# An antibody Fv at an aspartate-bearing loop of XkdR

An aspartate on a loop of the bacterial phage-like element PBSX protein XkdR faces both variable domains of a designed antibody Fv. In the starting design, a histidine, a tyrosine and an arginine gather around its carboxylate, while the surrounding antibody loops reach neighbouring strands and turns.

Target sequence: MRLSEAIKHLAVGAVDAESPVELLPAEVVSVSPVEIKLKENSKLIIPEDAIIIPKRMQSGGDDALEPGDRLMTAALTGGQSFFILDKV

Starting design: VH: QVQLVQSGAEVKKPGASVKVSCKGSGYTFAHHLLHWVRQAPGQRLEWIGEIKPLDGEAKYNQKFKGRVTLTVDISASTAYMELSSLRSEDTAVYYCARPETALEEGKIKYIWGQGTLVTVSS VL: DVVMTQSPLSLPVTPGEPASISCRSSQSLSSDGSNRSVNWYLQKPGQSPQLLIYGNSLRASGVPDRFSGSGSGTDFTLKISRVEAEDVGVYYCMQRSQYPWTFGQGTKVEIK

The two are predicted to dock like this:
Amino acid sequence: MRLSEAIKHLAVGAVDAESPVELLPAEVVSVSPVEIKLKENSKLIIPEDAIIIPKRMQSGGDDALEPGDRLMTAALTGGQSFFILDKV
Amino acid sequence: QVQLVQSGAEVKKPGASVKVSCKGSGYTFAHHLLHWVRQAPGQRLEWIGEIKPLDGEAKYNQKFKGRVTLTVDISASTAYMELSSLRSEDTAVYYCARPETALEEGKIKYIWGQGTLVTVSS
Amino acid sequence: DVVMTQSPLSLPVTPGEPASISCRSSQSLSSDGSNRSVNWYLQKPGQSPQLLIYGNSLRASGVPDRFSGSGSGTDFTLKISRVEAEDVGVYYCMQRSQYPWTFGQGTKVEIK
């Protein structure tokens, strides 16, 4: 293994240990309460409690979520919490 | 290990205020919603509100009519619930709670603080 | 506010037997076509509440498969297929369809 490859492996390991943010596509399942499902794991229904919803997308906001809306999310703390970035 | 550790029990007189703390450890505090719930002796649980530590935005149960304030100190990884104009009916155990997903299992769980007893008596 | 009404309020059980707890909401919780708005919690003596069921029927992490939830509209049920001694405590349903989130009165499950 080249030295450069070893350095890359160590850097990736350090990032993983710090719980890097992942971008995951999702779909809105319901809005009262808000629930989403991940495109890559459609069996997991993520409840509103684990979702950070931008004010504009909350009920009564200018871009309120609707069932079927397609989203890009940021998975936080290794997928324990989700921030909605935007509709896609 | 993920933990929520709350401040100790308080005894207060009617009309006073109380500020209960909830310190999160073992995770990035800003990344998770935090809920506050209380339970008076022998009564059902009551939802007080929730806070987004990322921006400090809070939602409240209107039953408390502006007597409750939720705040965070991100640098201390600590959330606070302040309840003013205390009444004897505010005697309860107050809990903070953090939901999380277990992505590998495809399931949800909650992490709860140990609870803080607030006693309001004359 | 949505009122959640539990029945029974006290449930003495014999270990190994099934148990069932019902929860009724004062209005339908599926007004937008969704019916995944009810959670169930267990509060064991001297402990913080713990989540058992979320979204009407989904088991939380670490919850044994003897616990199951069902229901839609206004009627929701928690079932324990075989009660064990460690299942004693107070069970609460909770709705999260509408703010404020509201809980039922609780069902005290105890060994008779």
């Amino acid at each position: 293994m080249r030295l450069s490859e070893a350095i890359k492996h160590l850097a990736v390991g350090a990032v993983d240990a710090e719980s890097p943010v992942e971008l995951l596509p999702a779909e809105v399942v319901s809005v009262s309460p808000v629930e989403i499902k991940l495109k890559e794991n459609s069996k997991l229904i993520i409840p509103e409690d684990a979702i950070i919803i931008p004010k504009r997308m909350q009920s009564g906001g200018d871009d309120a979520l609707e069932p079927g809306d397609r989203l890009m999310t940021a998975a936080l703390t290794g997928g324990q919490s989700f921030f909605i970035l935007d509709k896609v | 290990q993920v933990q929520l550790v709350q401040s100790g029990a308080e005894v207060k007189k009617p009309g006073a205020s109380v500020k209960v703390s909830c310190k999160g450890s073992g995770y990035t505090f800003a990344h998770h919603l935090l809920h506050w719930v209380r339970q008076a002796p022998g009564q059902r649980l009551e939802w007080i509100g929730e806070i987004k530590p990322l921006d400090g935005e809070a939602k409240y149960n209107q039953k408390f009519k502006g007597r409750v304030t939720l705040t965070v100190d991100i640098s201390a990884s600590t959330a606070y619930m302040e309840l003013s104009s205390l009444r004897s009916e505010d005697t309860a155990v107050y809990y903070c709670a953090r939901p999380e997903t277990a992505l590998e299992e495809g399931k949800i769980k909650y992490i709860w603080g140990q609870g803080t007893l607030v006693t309001v008596s004359s | 506010d949505v009122v959640m009404t539990q029945s029974p309020l006290s449930l003495p059980v014999t270990p190994g037997e099934p148990a069932s707890i019902s929860c009724r909401s004062s209005q339908s919780l599926s007004s937008d076509g969704s019916n995944r708005s009810v959670n169930w919690y267990l509060q064991k003596p001297g402990q913080s509440p713990q989540l058992l069921i979320y979204g009407n029927s989904l088991r939380a992490s670490g919850v044994p498969d003897r616990f199951s939830g069902s229901g839609s509209g206004t009627d929701f049920t928690l079932k324990i297929s075989r009660v064990e001694a460690e299942d004693v405590g107070v069970y609460y349903c909770m709705q999260r369809s509408q703010y404020p989130w509201t809980f039922g009165q609780g069902t005290k499950v105890e060994i008779k």

All structures and binding changes described here are computational predictions, not experimental observations. Numbering is sequential along each chain. Binder residues carry the prefix VH or VL, and unprefixed residues belong to the target.

## The VL contacts and the CDR-H1 flank

Round 1 introduces VL R36K/R96D, and the predicted affinity falls sharply. In the starting design, VL R36 of CDR-L1 forms a salt bridge with E35, while VL R96 of CDR-L3 rests on P33 and pairs with the loop aspartate, D49. The variant cannot be placed reliably on the target. A carboxylate facing D49 is plausibly repelled, but the effects of the two mutations cannot be separated.

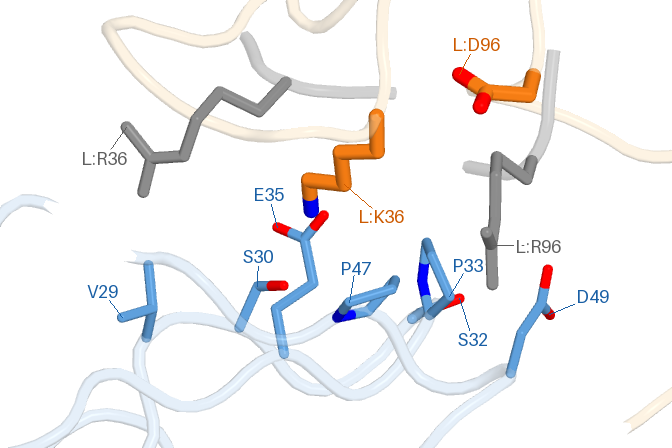
VL R36K/R96D near target P33, E35 and D49, with old side chains in gray, new ones in orange and target residues in blue. Only one of the repeated predictions is pictured each time, with dashes for its possible hydrogen bonds; the text goes by what most predictions agree on, which may be fewer bonds.

The VL D32N variant of round 2 is expected to bind about as well as the starting design. This CDR-L1 aspartate only grazes V31, and its neutral counterpart finds no lasting partner. VL S97 also loses its hydrogen bond to the S32 backbone, at no evident cost. Like every tie, the mutation is set aside.

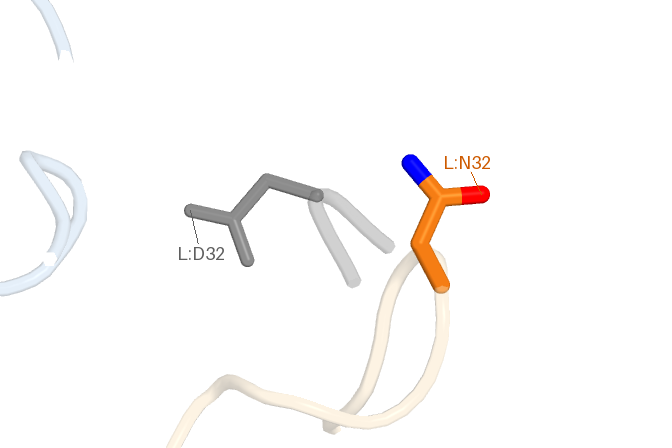
VL D32N, with the old binder laid onto the new pose and no target residue close enough to draw.

Assessed for binding in round 3, VH H31D is predicted to match the starting design. The CDR-H1 histidine lies against L76, whereas the aspartate hydrogen-bonds to H9. The backbone bond to S81 survives, and VH L54 shifts from F83 to M1 and H9. The exchanges appear to balance.

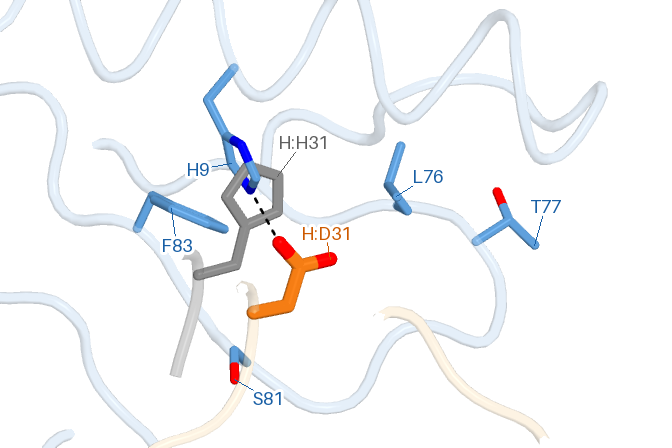
VH H31D beside target H9, L76, T77 and S81.

With VL Y54V introduced in round 4, the computed affinity drops. This framework tyrosine merely brushes I45, yet the valine variant has no dependable binding pose. So light a contact does not explain the loss. The ring may support the neighbouring loops in a way that a small, branched side chain cannot.

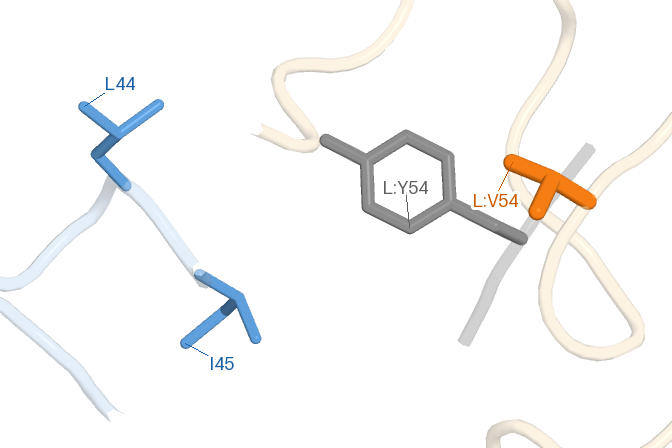
VL Y54V next to target L44 and I45.

In round 5, VL R96Y is expected to bind about as avidly as the starting design. Tyrosine keeps the packing against P33 but gives up the salt bridge to D49. Contacts also shift across VH: among other changes, VH T28 gains a hydrogen bond to the G13 backbone and VH K52 loses its bond to the I53 backbone. A positive charge at VL 96 thus seems dispensable, so its removal alone is unlikely to explain round 1.

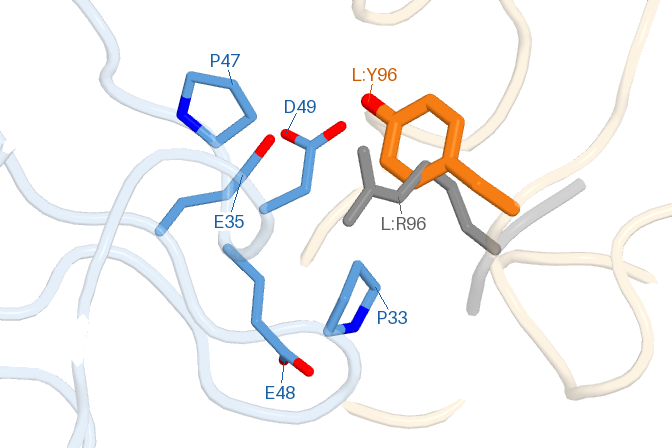
VL R96Y among target P33, E35 and D49.

Round 6 tests VH H35Y/VL L58F, and modelled binding is about as strong as before. At the end of CDR-H1, the histidine's hydrogen bond to D49 gives way to a glancing tyrosine contact. In CDR-L2, phenylalanine fails to keep the leucine's hold on I45. Neither larger ring finds a better fit, and the contacts do not show why these losses cost so little. The starting design remains the best so far.

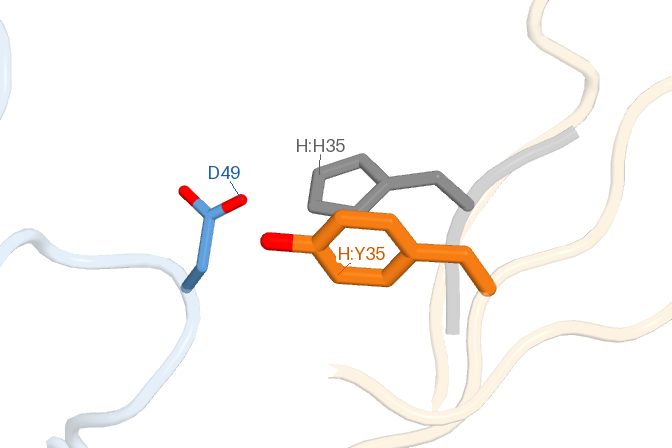
VH H35Y facing target D49.

## CDR-H3, CDR-H2 and the acidic loop

With VH T101L introduced in round 7, the predicted affinity rises. The CDR-H3 threonine lies against I46, Q80 and F82 and hydrogen-bonds to the G79 backbone. Leucine gives up that bond and, in this model, the F82 contact, but still meets I46 and Q80 and keeps a backbone bond to Q80. Nearby, VH P99 gains contact with A50, while VH R98 loses its bond to Q80. A larger nonpolar side chain probably suits this partly hydrophobic patch better than a hydroxyl does. The mutation is carried forward.

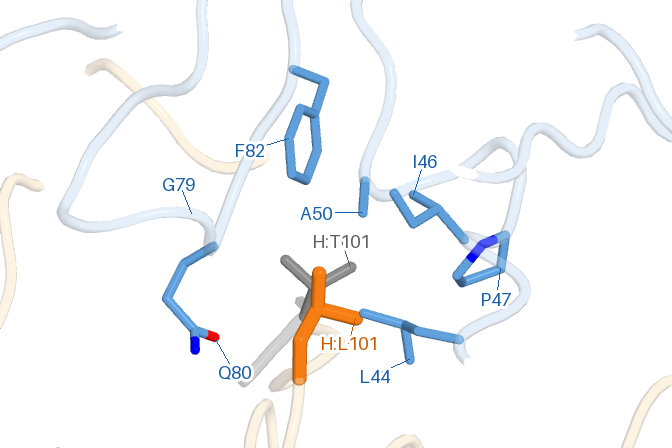
VH T101L among target I46, G79, Q80 and F82.

The VH Y110K/VL D32L variant of round 8 is predicted to bind far less avidly than the best design so far. VH Y110 of CDR-H3 both rests against D49 and hydrogen-bonds to it, and lysine substitutes a salt bridge. VL D32, which now touches V31 and bonds to its backbone, becomes a leucine that scarcely reaches S32. An ion pair may not repay the loss of a ring and the cost of stripping water from lysine, but either mutation could be responsible. Neither is kept.

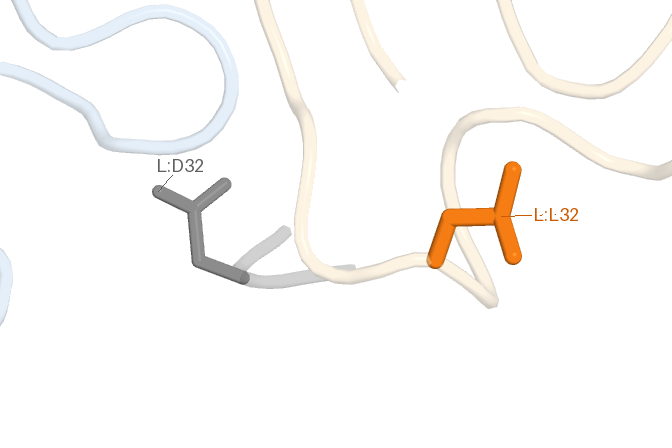
VL D32L, with the old binder superposed on the new pose and no target residue near enough to show.

Assessed in round 9, VH K52L is predicted to bind more strongly than the best design so far. The CDR-H2 lysine by now only skims I53 and Q58, whereas leucine settles against I52. Replacing a poorly engaged charge with a hydrophobic contact is a likely source of the gain. Across the interface, VL Y54 gains a hydrogen bond to the I45 backbone, and VL R96 moves its salt bridge from D49 to E35. The mutation is kept alongside VH T101L.

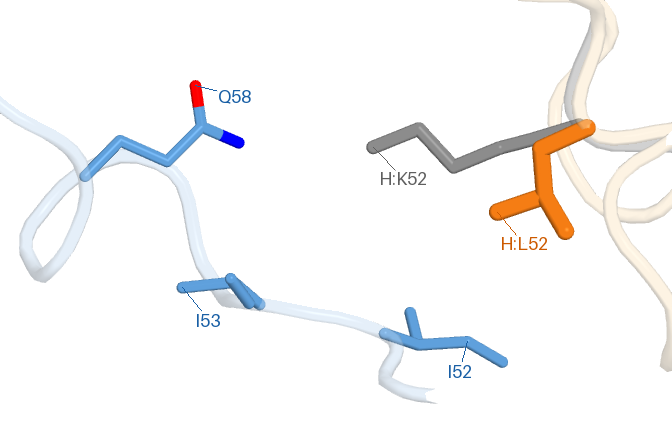
VH K52L beside target I52, I53 and Q58.

With VH E100Q in round 10, the computed affinity holds steady. Glutamate and glutamine alike make only marginal contact with Q80, suggesting that the target is indifferent to this charge in CDR-H3. The glutamate stays.

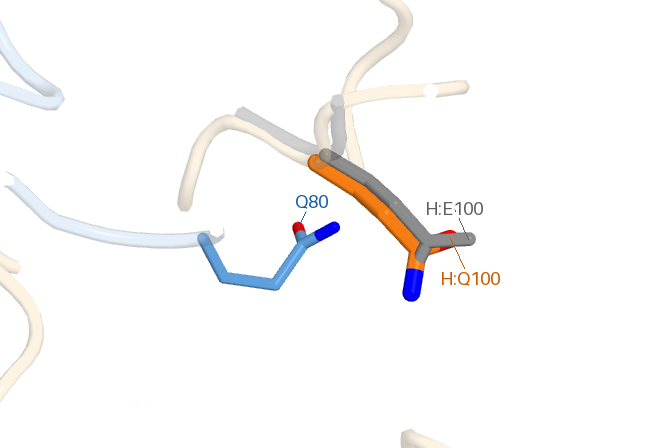
VH E100Q near target Q80.

The VH L33I/VL W101R variant of round 11 is predicted to bind more avidly than the best design so far. In CDR-H1, isoleucine sits against D49 as leucine does. In CDR-L3, a tryptophan lying against D49 becomes an arginine that forms a salt bridge with E48. Charge complementarity with this acidic loop is an appealing explanation, although neither mutation is tested alone. Both are carried forward.

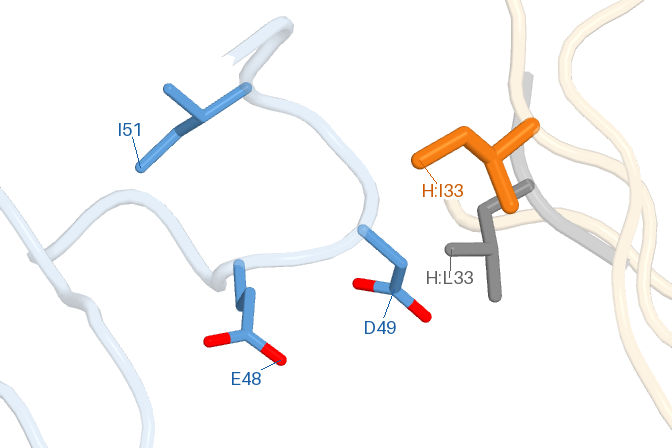
VH L33I beside target E48, D49 and I51.

## The rim of the interface

Round 12 assesses VH H31T/VL R36F, which is predicted to bind less strongly than the best design so far. Threonine preserves the histidine's contacts with L76, T77 and S81. Phenylalanine touches V29, E35 and I45 but cannot reproduce the arginine's salt bridge to E35. That missing ion pair is a reasonable suspect, though the double mutation also costs VH H32 its bond to T77 and its packing with Q80, and VH L101 its contact with I46. The pair is dropped.

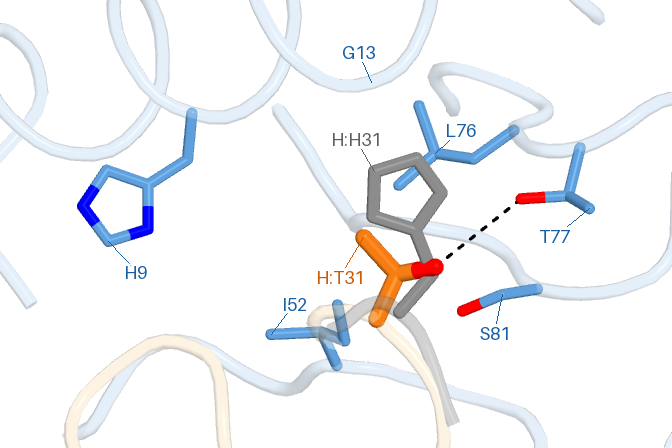
VH H31T near target L76, T77 and S81.

With VH T28L/E100Y introduced in round 13, the modelled affinity is essentially unchanged. The CDR-H1 leucine trades a faint contact with T77 for packing against A17, and the tyrosine engages Q80 more fully than glutamate does. Meanwhile, VH L103 loses its backbone hydrogen bond to N41, perhaps offsetting the added contact. Neither mutation is retained.

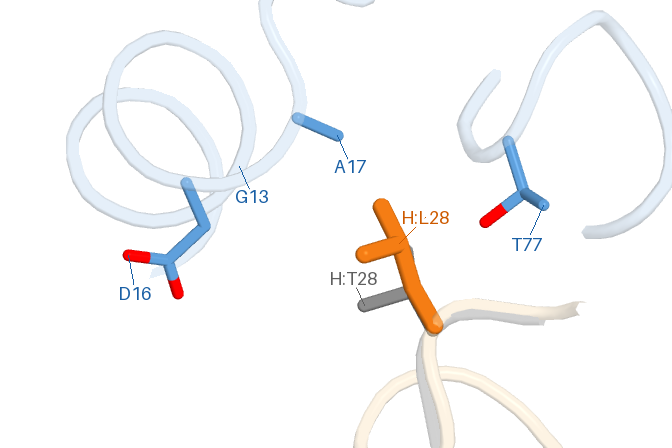
VH T28L with target G13, D16, A17 and T77.

In round 14, VH L54I is expected to bind about as well as the best design so far. The CDR-H2 leucine touches M1 and H9. Its isomer keeps only H9, while VL Y54 gains packing against I45. Either branching pattern seems acceptable here, and leucine remains.

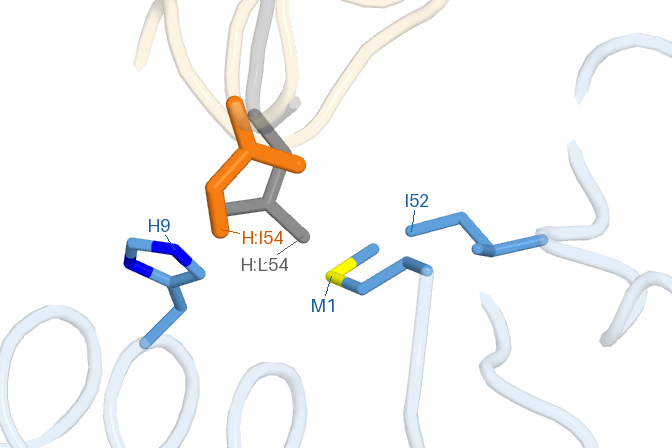
VH L54I beside target M1, H9 and I52.

Tested in round 15, VH G106E is predicted to bind about as strongly as the best design so far. The CDR-H3 glycine hardly reaches K43 and L44, while glutamate lies along N41 and K43 without forming a salt bridge. VH L101 loses contact with P47 and A50, and VH L103 its backbone bond to N41, so a gain at one point in the loop may be paid for at others. The glycine is kept.

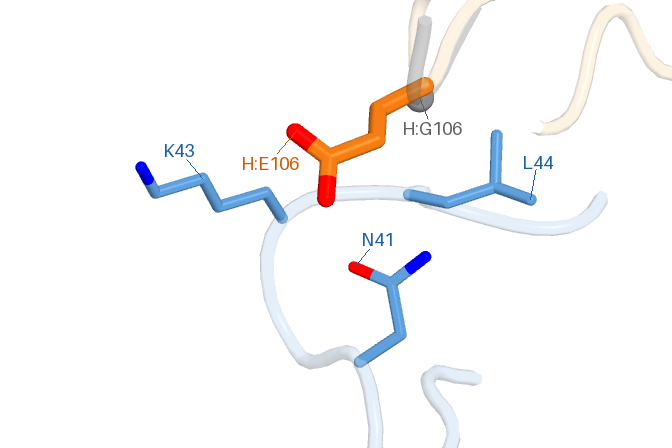
VH G106E near target N41, K43 and L44.

## The interface as a whole

The best design overall is that of round 11, which carries VH L33I/K52L/T101L and VL W101R. It is predicted to bind far more strongly than the starting design, and its interface is modelled with confidence.

Final design: VH: QVQLVQSGAEVKKPGASVKVSCKGSGYTFAHHILHWVRQAPGQRLEWIGEILPLDGEAKYNQKFKGRVTLTVDISASTAYMELSSLRSEDTAVYYCARPELALEEGKIKYIWGQGTLVTVSS VL: DVVMTQSPLSLPVTPGEPASISCRSSQSLSSDGSNRSVNWYLQKPGQSPQLLIYGNSLRASGVPDRFSGSGSGTDFTLKISRVEAEDVGVYYCMQRSQYPRTFGQGTKVEIK

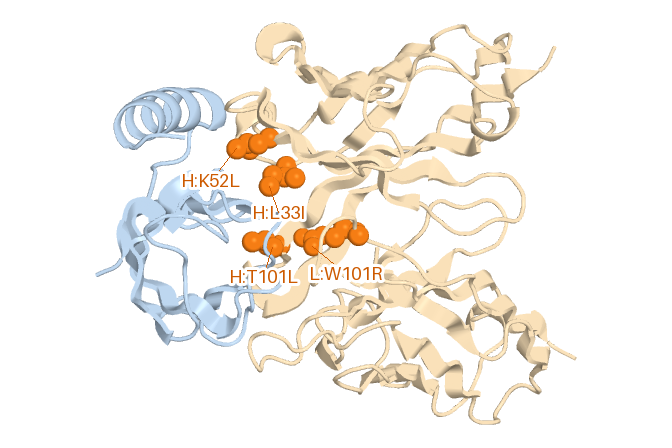
The final complex, with the target in pale blue, the binder in pale orange and side chains that differ from the start as orange spheres.

The predictions favor aliphatic side chains on the target's nonpolar patches: leucine at VH 101 against I46, P47, A50 and F82, and leucine at VH 52 against I52. These are the clearest preferences, since each rests on a single mutation. Hydrogen bonds from VH H31 and VH H32 to T77, and from the binder's backbone to Q80 and S81, accompany this packing.

For the acidic residues, the favored arrangement surrounds D49 with hydrogen bonds from VH H35 and VH Y110 and packing from VH I33 and VH P99. Positive charge goes to the glutamates, with arginines at VL 36 and VL 96 meeting E35 and another at VL 101 meeting E48. Tyrosine is tolerated at VL 96 in the starting design, and the substitutions tried at VH 28, 54, 100 and 106 bring no predicted advantage.

The predictions argue against shrinking the framework residue VL Y54 to valine, however slight its contact looks. They also disfavor replacing VL R36, placing an acid at VL 96, and exchanging VH Y110 for lysine or VL D32 for leucine, although each of these cautions comes from paired mutations whose separate costs are unknown.